# Nanobody swaps against PurS

The target is the PurS subunit of phosphoribosylformylglycinamidine synthase from Enterococcaceae.

Target sequence: MYHVNVYVSYKESILDPQVEVITKAMNRLGFGQIEKLKLGKQFDFELAGTSIEEVEIAANQLCDQLLANINMESYRIHITEVN

Starting nanobody: QVQLVESGGGLVQTGGSLRLSCAASGRTFRSGQMGWFRQAPGKEREFVSSIEIPDGETFYANSVKGRFTISRDNAKNTVYLQMNSLKAEDTAVYYCAASFAFYSGGFSEETPHYWGQGTQVTVSS

A model of the two together, with the target as the first chain:
């Protein structure tokens, strides 16, 4: 049994429209000192597999096919063995 | 499916330079680590250097810091190891290794599931 953590966020080169809206609201509220706001999604799930390689493959496929828009977003996969 | 192919090994004199390449094929590499290990005759395989994907953060064993530089060509799924100021103790078979995720123990010999066949580097005096 393996725990899989996936963090998905906009690529650094791509401006996230939600972040722009939130940043403008922060400025209006007096928090103009905040810089480099980043917004992301996190997925945490457990996955059974006979090997950690199988889990690694499945997690990458899931990110490429569903969890991330690979044209706009980057992802980072962490895998931990769970006893 | 995933294959790692090393090239660039050879014979060089002490103080010389070599550049190793490792090309990955079979899967697009968007998250994880690639790097290099080496094994000298009669010794255990040891970590040399690694690079994280996509962020590009690099890591080096203390024995090679300042002499070796790891880099990546994202478009070609290829990692390079520039080895300068080579010493006799750098003589080893150099292995490319990769993982498509991050693990709590970092990039160590037990983490990568993909290994190349190795390329011989020989440094003569």
């Amino acid at each position: 049994m393996y725990h899989v953590n996936v963090y998905v966020s906009y690529k650094e080169s791509i401006l996230d429209p939600q972040v722009e809206v939130i940043t403008k609201a922060m400025n209006r509220l007096g928090f103009g000192q905040i810089e480099k706001l980043k917004l992301g999604k996190q997925f945490d799930f457990e996955l059974a597999g006979t090997s950690i390689e199988e889990v690694e493959i499945a997690a990458n496929q899931l990110c490429d096919q569903l969890l991330a828009n690979i044209n706009m977003e980057s992802y980072r996969i962490h895998i931990t063995e769970v006893n | 499916q995933v294959q790692l192919v090393e090239s660039g090994g050879g014979l060089v004199q002490t103080g010389g330079s070599l550049r190793l390449s490792c090309a990955a094929s079979g899967r697009t590499f968007r998250s994880g680590q690639m790097g290099w290990f080496r094994q000298a005759p009669g010794k255990e395989r040891e970590f040399v250097s690694s690079i994280e994907i996509p962020d590009g953060e690099t890591f080096y064993a203390n024995s090679v810091k300042g002499r070796f530089t790891i880099s990546r060509d994202n478009a070609k799924n290829t990692v390079y190891l520039q080895m300068n100021s080579l010493k006799a103790e750098d003589t080893a078979v150099y292995y490319c290794a990769a993982s498509f995720a991050f693990y709590s123990g970092g990039f160590s010999e037990e983490t990568p599931h993909y290994w190349g066949q190795g390329t011989q580097v020989t440094v003569s005096s």

The target site spans a helical face (Ile52, Glu53, Glu56, Ile57, Asn60, Asp64), loop residue Ile70 and a strand from Ser74 to Thr80. The binder's CDR3 pairs with the strand and reaches the helix, CDR1 sits around target Tyr75, and CDR2 meets target Arg76.

Numbering is sequential along each chain, with no antibody scheme, and every swap is in the binder. All structures and binding effects here are computed, not measured.

## Step 1: Phe102Glu

In CDR3, Phe102 lies against target Arg76 and His78 and pairs its backbone with Ile77 and Ile79. With glutamate there, the binder is predicted to fall far behind the starting design. No reliable complex emerges, suggesting that a charge complementary to Arg76 cannot replace the ring's packing.

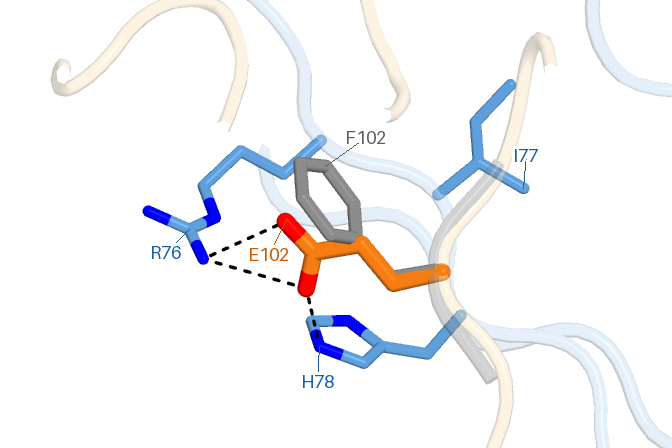
Phe102Glu, with the old side chain gray, the new one orange, and target Arg76, Ile77 and His78 blue. Each close-up shows one of several predicted models, with close polar atoms joined by dashes; the text goes by what most predictions agree on, which may be fewer bonds.

## Step 2: Ser31Thr

Ser31 in CDR1 touches target Tyr75 and hydrogen-bonds to the Ile77 backbone. The computed outcome is positive for binding, and Thr31 enters the working design. It bonds to the Tyr75 backbone and rests against both Tyr75 and Ile77, so its extra methyl probably improves the fit along the strand.

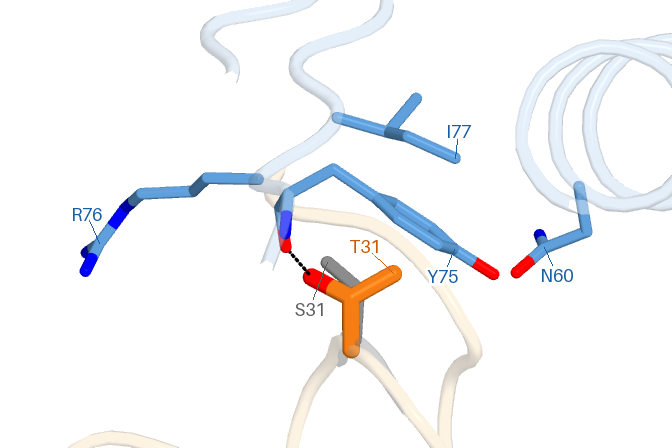
Ser31Thr beside target Asn60, Tyr75, Arg76 and Ile77.

## Step 3: Tyr103Phe + His113Thr

In CDR3, Tyr103 contacts target Ile52 and Ile79 and hydrogen-bonds to Glu56, while His113 leans on Glu53. The pair badly hurts predicted binding. Phe103 still meets both isoleucines but cannot bond to Glu56. Thr113 makes such a bond, while binder Ala101 loses touch with Glu56. The missing tyrosine hydroxyl is a plausible cause, though neither swap is isolated.

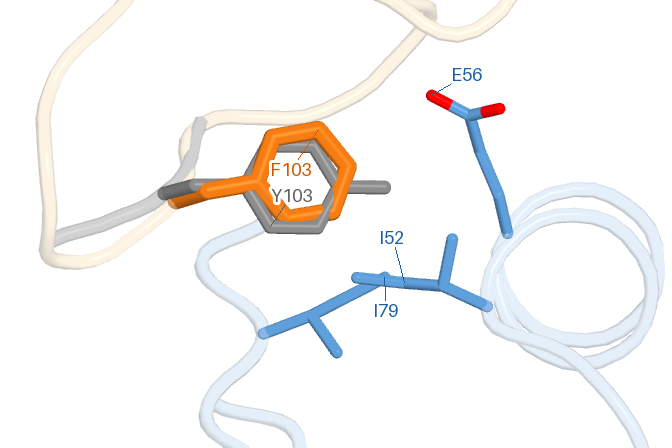
Tyr103Phe beside target Ile52, Glu56 and Ile79.

## Step 4: Phe100Trp + Tyr103Trp

Phe100 in CDR3 rests on target Glu56 and bonds through its backbone to Glu56 and Asn60; Tyr103 spans helix and strand. With both tryptophans, the binder is expected to bind far less well than the working design. It cannot be placed with confidence, perhaps because the larger rings crowd the helix.

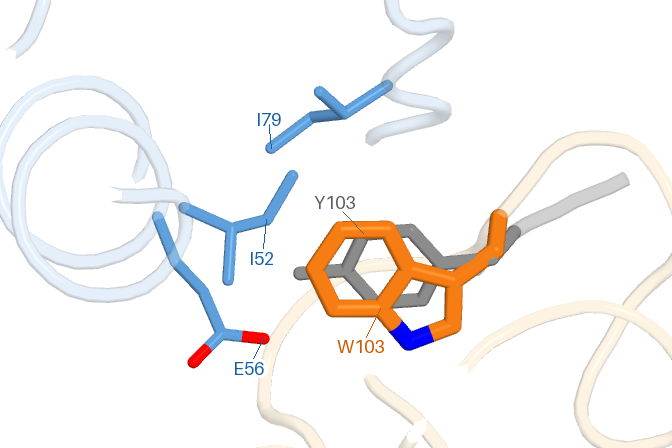
Tyr103Trp with target Ile52, Glu56 and Ile79.

## Step 5: Phe102Val + Tyr103Asn

Phe102 covers target Arg76 and His78, and Tyr103 covers Ile52 and Ile79. The computed effect on binding is strongly negative, with no dependable pose. The smaller side chains probably leave too much of both patches uncovered.

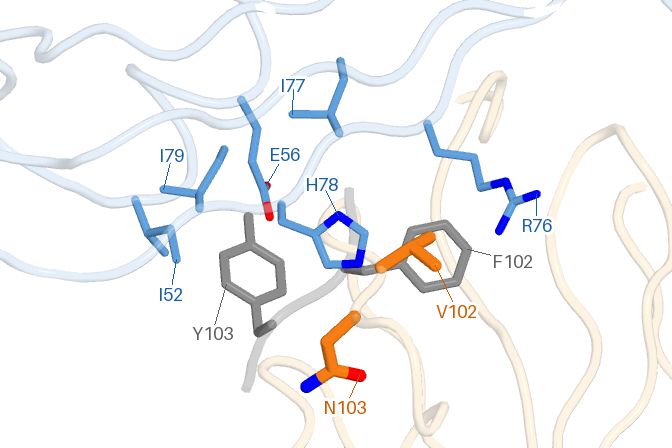
Phe102Val + Tyr103Asn with target Ile52, Glu56 and Arg76 through Ile79.

## Step 6: Arg27Lys + Tyr103Leu

Arg27 in CDR1 only grazes target Glu56, Ile57 and Asn60, whereas Tyr103 bonds to Glu56. These swaps sharply weaken modelled binding and leave the pose uncertain. Lysine keeps the charge, so leucine's lack of a ring and hydroxyl seems the likelier cause.

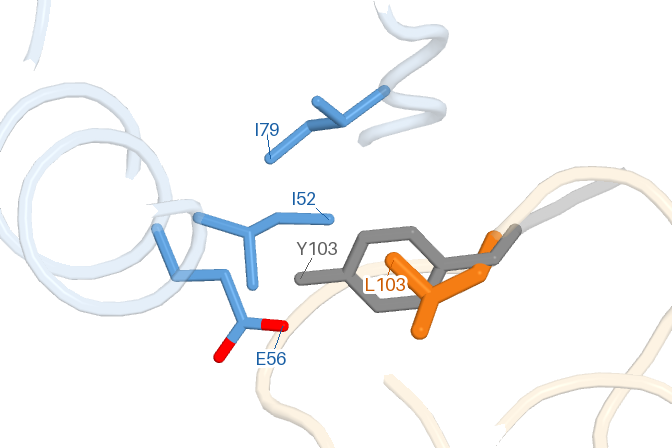
Tyr103Leu near target Ile52, Glu56 and Ile79.

## Step 7: Phe102Leu + Tyr103His

Phe102 lies along the target strand, and Tyr103 meets target Ile52, Glu56 and Ile79. Carrying both swaps, the binder is predicted to trail the working design by a wide margin. No trustworthy pose results. A generic hydrophobe followed by a smaller, more polar ring apparently fails to reproduce the original shape.

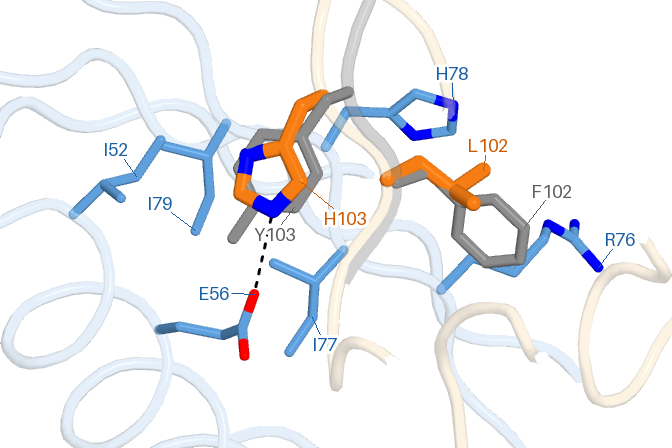
Phe102Leu + Tyr103His with target Ile52, Glu56 and Arg76 through Ile79.

## Step 8: Arg27Thr + Phe100Tyr

Arg27 brushes the target helix, where the Phe100 backbone bonds to Glu56 and Asn60. The computed outcome is heavily negative for binding. Thr27 makes no lasting contact, Tyr100 touches Asn60 but loses the bond to it, and binder Tyr114 loses its bond to target Glu53. A looser hold on the helix may be responsible.

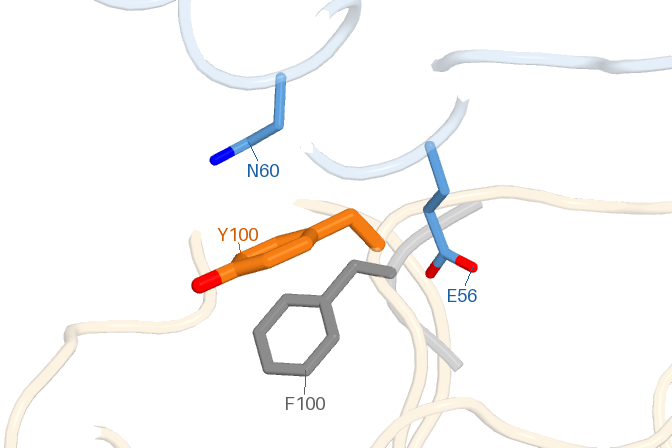
Phe100Tyr beside target Glu56 and Asn60.

## Step 9: Phe100Tyr + Tyr114His

Phe100 sits on target Glu56, and Tyr114 in CDR3 hydrogen-bonds to target Glu53. This combination hurts predicted binding. Tyr100 keeps both backbone bonds, His114 touches Glu53 but bonds to Glu56, and binder Ala101 loses its Glu56 contact. Tyrosine at 100 brings no visible benefit, but either swap could carry the cost.

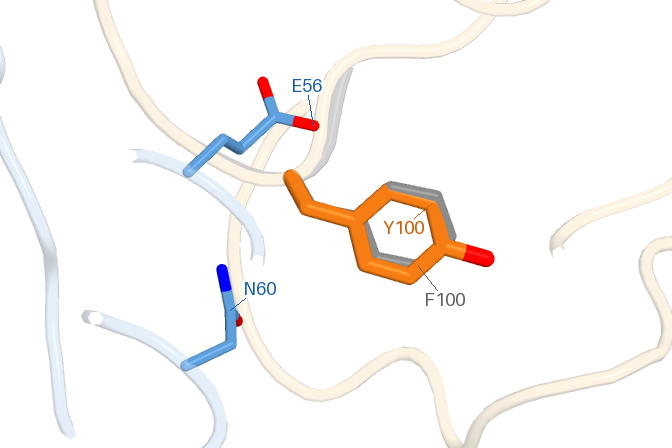
Phe100Tyr with target Glu56 and Asn60.

## Step 10: Ser104Asp + Ser108Asn

In CDR3, Ser104 skims target Ile79, and Ser108 has no consistent partner. With these swaps, the binder is expected to outbind the working design, and both are kept. Asp104 hydrogen-bonds to target His78, which binder Phe102 stops touching, while Asn108 stays off the interface. The new bond is the likelier benefit, though an indirect effect of Asn108 is possible.

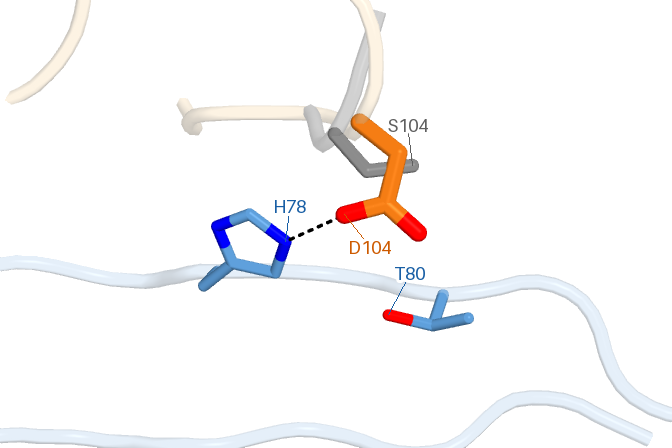
Ser104Asp near target His78 and Thr80.

## Step 11: Ala101Trp + Asp104Phe

Ala101 in CDR3 nestles among target Glu56, Ile77 and Ile79, and Asp104 bonds to His78. Computed binding is far poorer, and no pose is convincing. Tryptophan probably overfills the space between helix and strand, while phenylalanine cannot make the aspartate's hydrogen bond.

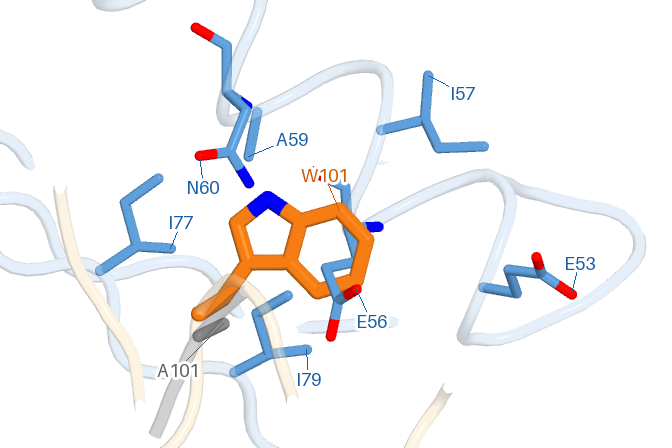
Ala101Trp laid onto the earlier design's pose, among target Glu53, Glu56, Ile57, Ala59, Asn60, Ile77 and Ile79.

## Step 12: Phe102Tyr + His113Arg

Phe102 now rests on target Arg76, and His113 on target Ile52 and Glu53. The pair reduces predicted binding. Tyr102 adds contact with His78 and Arg113 with Glu56, but binder Arg27 loses a salt bridge it has by now formed with Glu56, and binder Tyr114 releases Glu53. Those polar losses may outweigh the added packing.

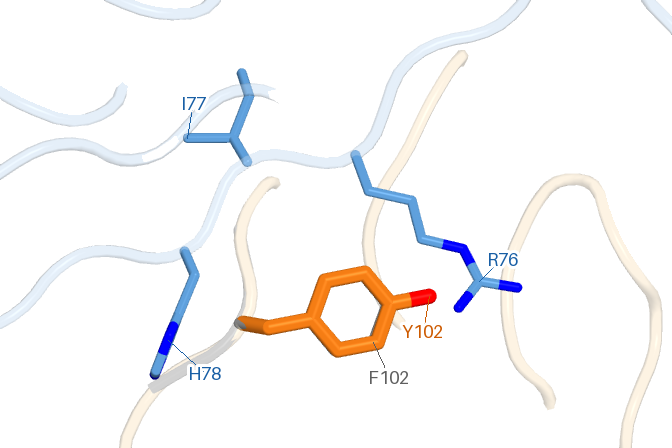
Phe102Tyr beside target Arg76, Ile77 and His78.

## Step 13: Ser99His + His113Arg

Ser99 in CDR3 hardly reaches target Glu56, and His113 lies against Ile52 and Glu53. With both swaps, the binder is predicted to outbind the working design, and both carry forward.

Arg113 now forms a salt bridge with Glu56, while His99 remains marginal. Binder Pro54 and Phe102 gain contact with target Ser74 and His78 respectively, and binder Ala101 and Tyr114 lose some helix packing. Positive charge plausibly suits this acidic patch, but Arg113 makes no such bridge in step 12, so its benefit may depend on His99 or on keeping Phe102.

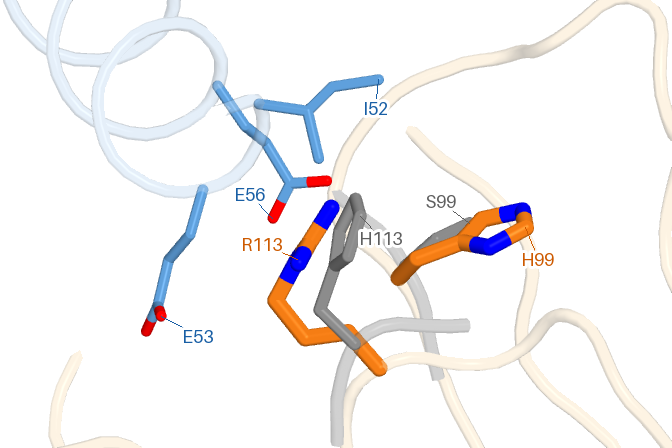
Ser99His + His113Arg near target Ile52, Glu53 and Glu56.

## Step 14: Phe102Met + Arg113Tyr

Phe102 covers target Arg76 and His78; Arg113 touches Glu53 and pairs with Glu56. The computed outcome is negative for binding. Met102 keeps the backbone pairing and His78 contact but leaves Arg76, which gains contact with binder Pro54 and loses its salt bridge to binder Glu52. Tyr113 touches only target Ile52. The lost charge pairs probably contribute.

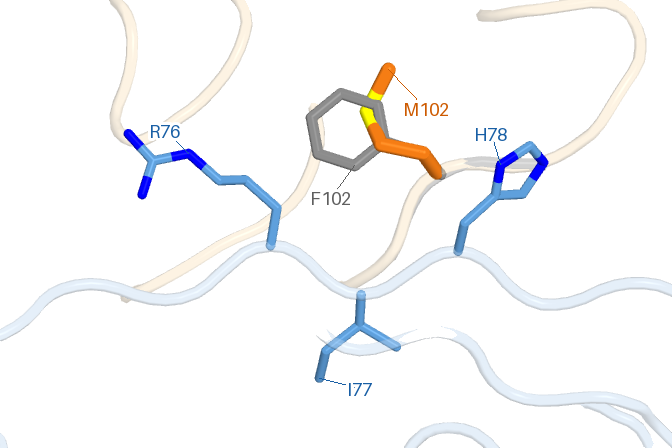
Phe102Met with target Arg76, Ile77 and His78.

## Step 15: Asp55Glu + Tyr103Leu

Asp55 in CDR2 forms a salt bridge with target Arg76, and Tyr103 engages target Ile52, Glu56 and Ile79. Together the swaps severely hurt modelled binding. Glu55 preserves its bridge, but Leu103 retains only Ile52, and binder Arg113 loses its bridge to Glu56. Although binder Asp104 gains contact with target Thr80, the losses around leucine seem to dominate.

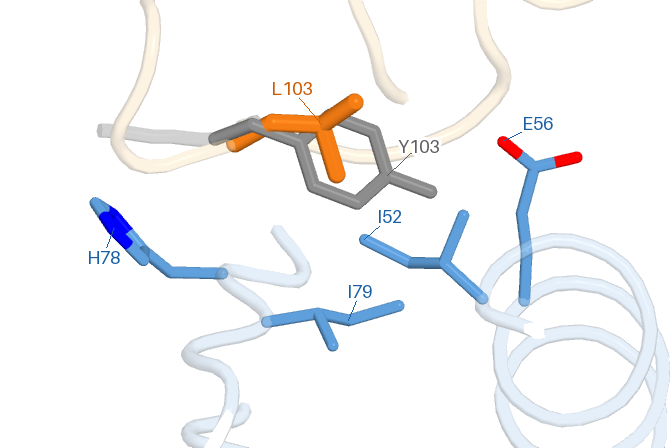
Tyr103Leu beside target Ile52, Glu56, His78 and Ile79.

## Step 16: Arg30Val + Phe102His

Arg30 in CDR1 forms a salt bridge with target Asp64 and lies on Ile70 and Tyr75; Phe102 covers Arg76 and His78. With these swaps, the binder is expected to fall far short of the working design. His102 keeps the strand contacts and adds a bond to Arg76, but Val30 reaches only Tyr75. Binder Pro54, Arg113 and Tyr114 also lose interactions. Removing the long, charged arginine is a likely cause, though histidine may share the blame.

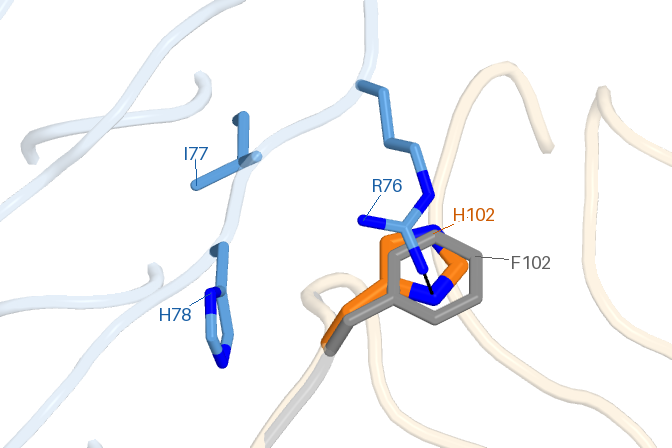
Phe102His with target Arg76, Ile77 and His78.

## The resulting design

The best design comes from step 13 and carries Ser31Thr + Ser99His + Ser104Asp + Ser108Asn + His113Arg. It is predicted to bind far better than the start, with a confidently modelled interface.

Final sequence: QVQLVESGGGLVQTGGSLRLSCAASGRTFRTGQMGWFRQAPGKEREFVSSIEIPDGETFYANSVKGRFTISRDNAKNTVYLQMNSLKAEDTAVYYCAAHFAFYDGGFNEETPRYWGQGTQVTVSS

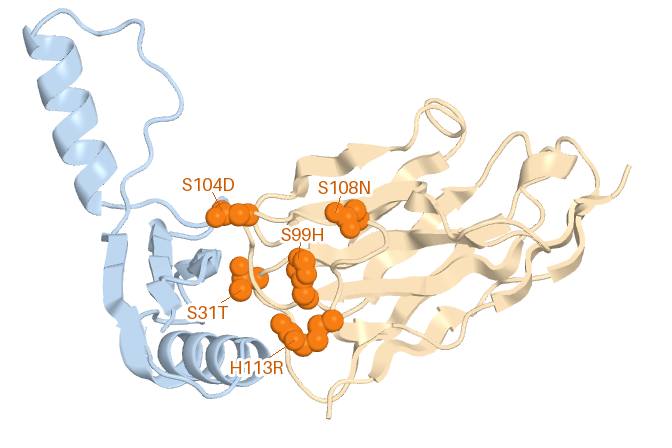
The final complex, with the target pale blue, the binder pale orange and side chains that differ from the start as orange spheres.

## What PurS wants from a binder

The predictions favor a CDR3 core of Phe100, a small Ala101 between helix and strand, Phe102 along the strand, and Tyr103 offering a ring to target Ile52 and Ile79 and a hydroxyl to Glu56.

Around that core they favor complementary charges: binder Arg27 and Arg113 at target Glu56, binder Arg30 at target Asp64, and binder Glu52 and Asp55 at target Arg76. Threonine at 31 improves predicted binding on its own, while the hydrogen-bonding Asp104 and the charged Arg113 are supported only alongside their partner swaps.

The predictions argue against shortening Arg30 or changing size or polarity at positions 100 to 103. Every variant touching that core fares worse, even with conservative replacements, although most also carry a second swap.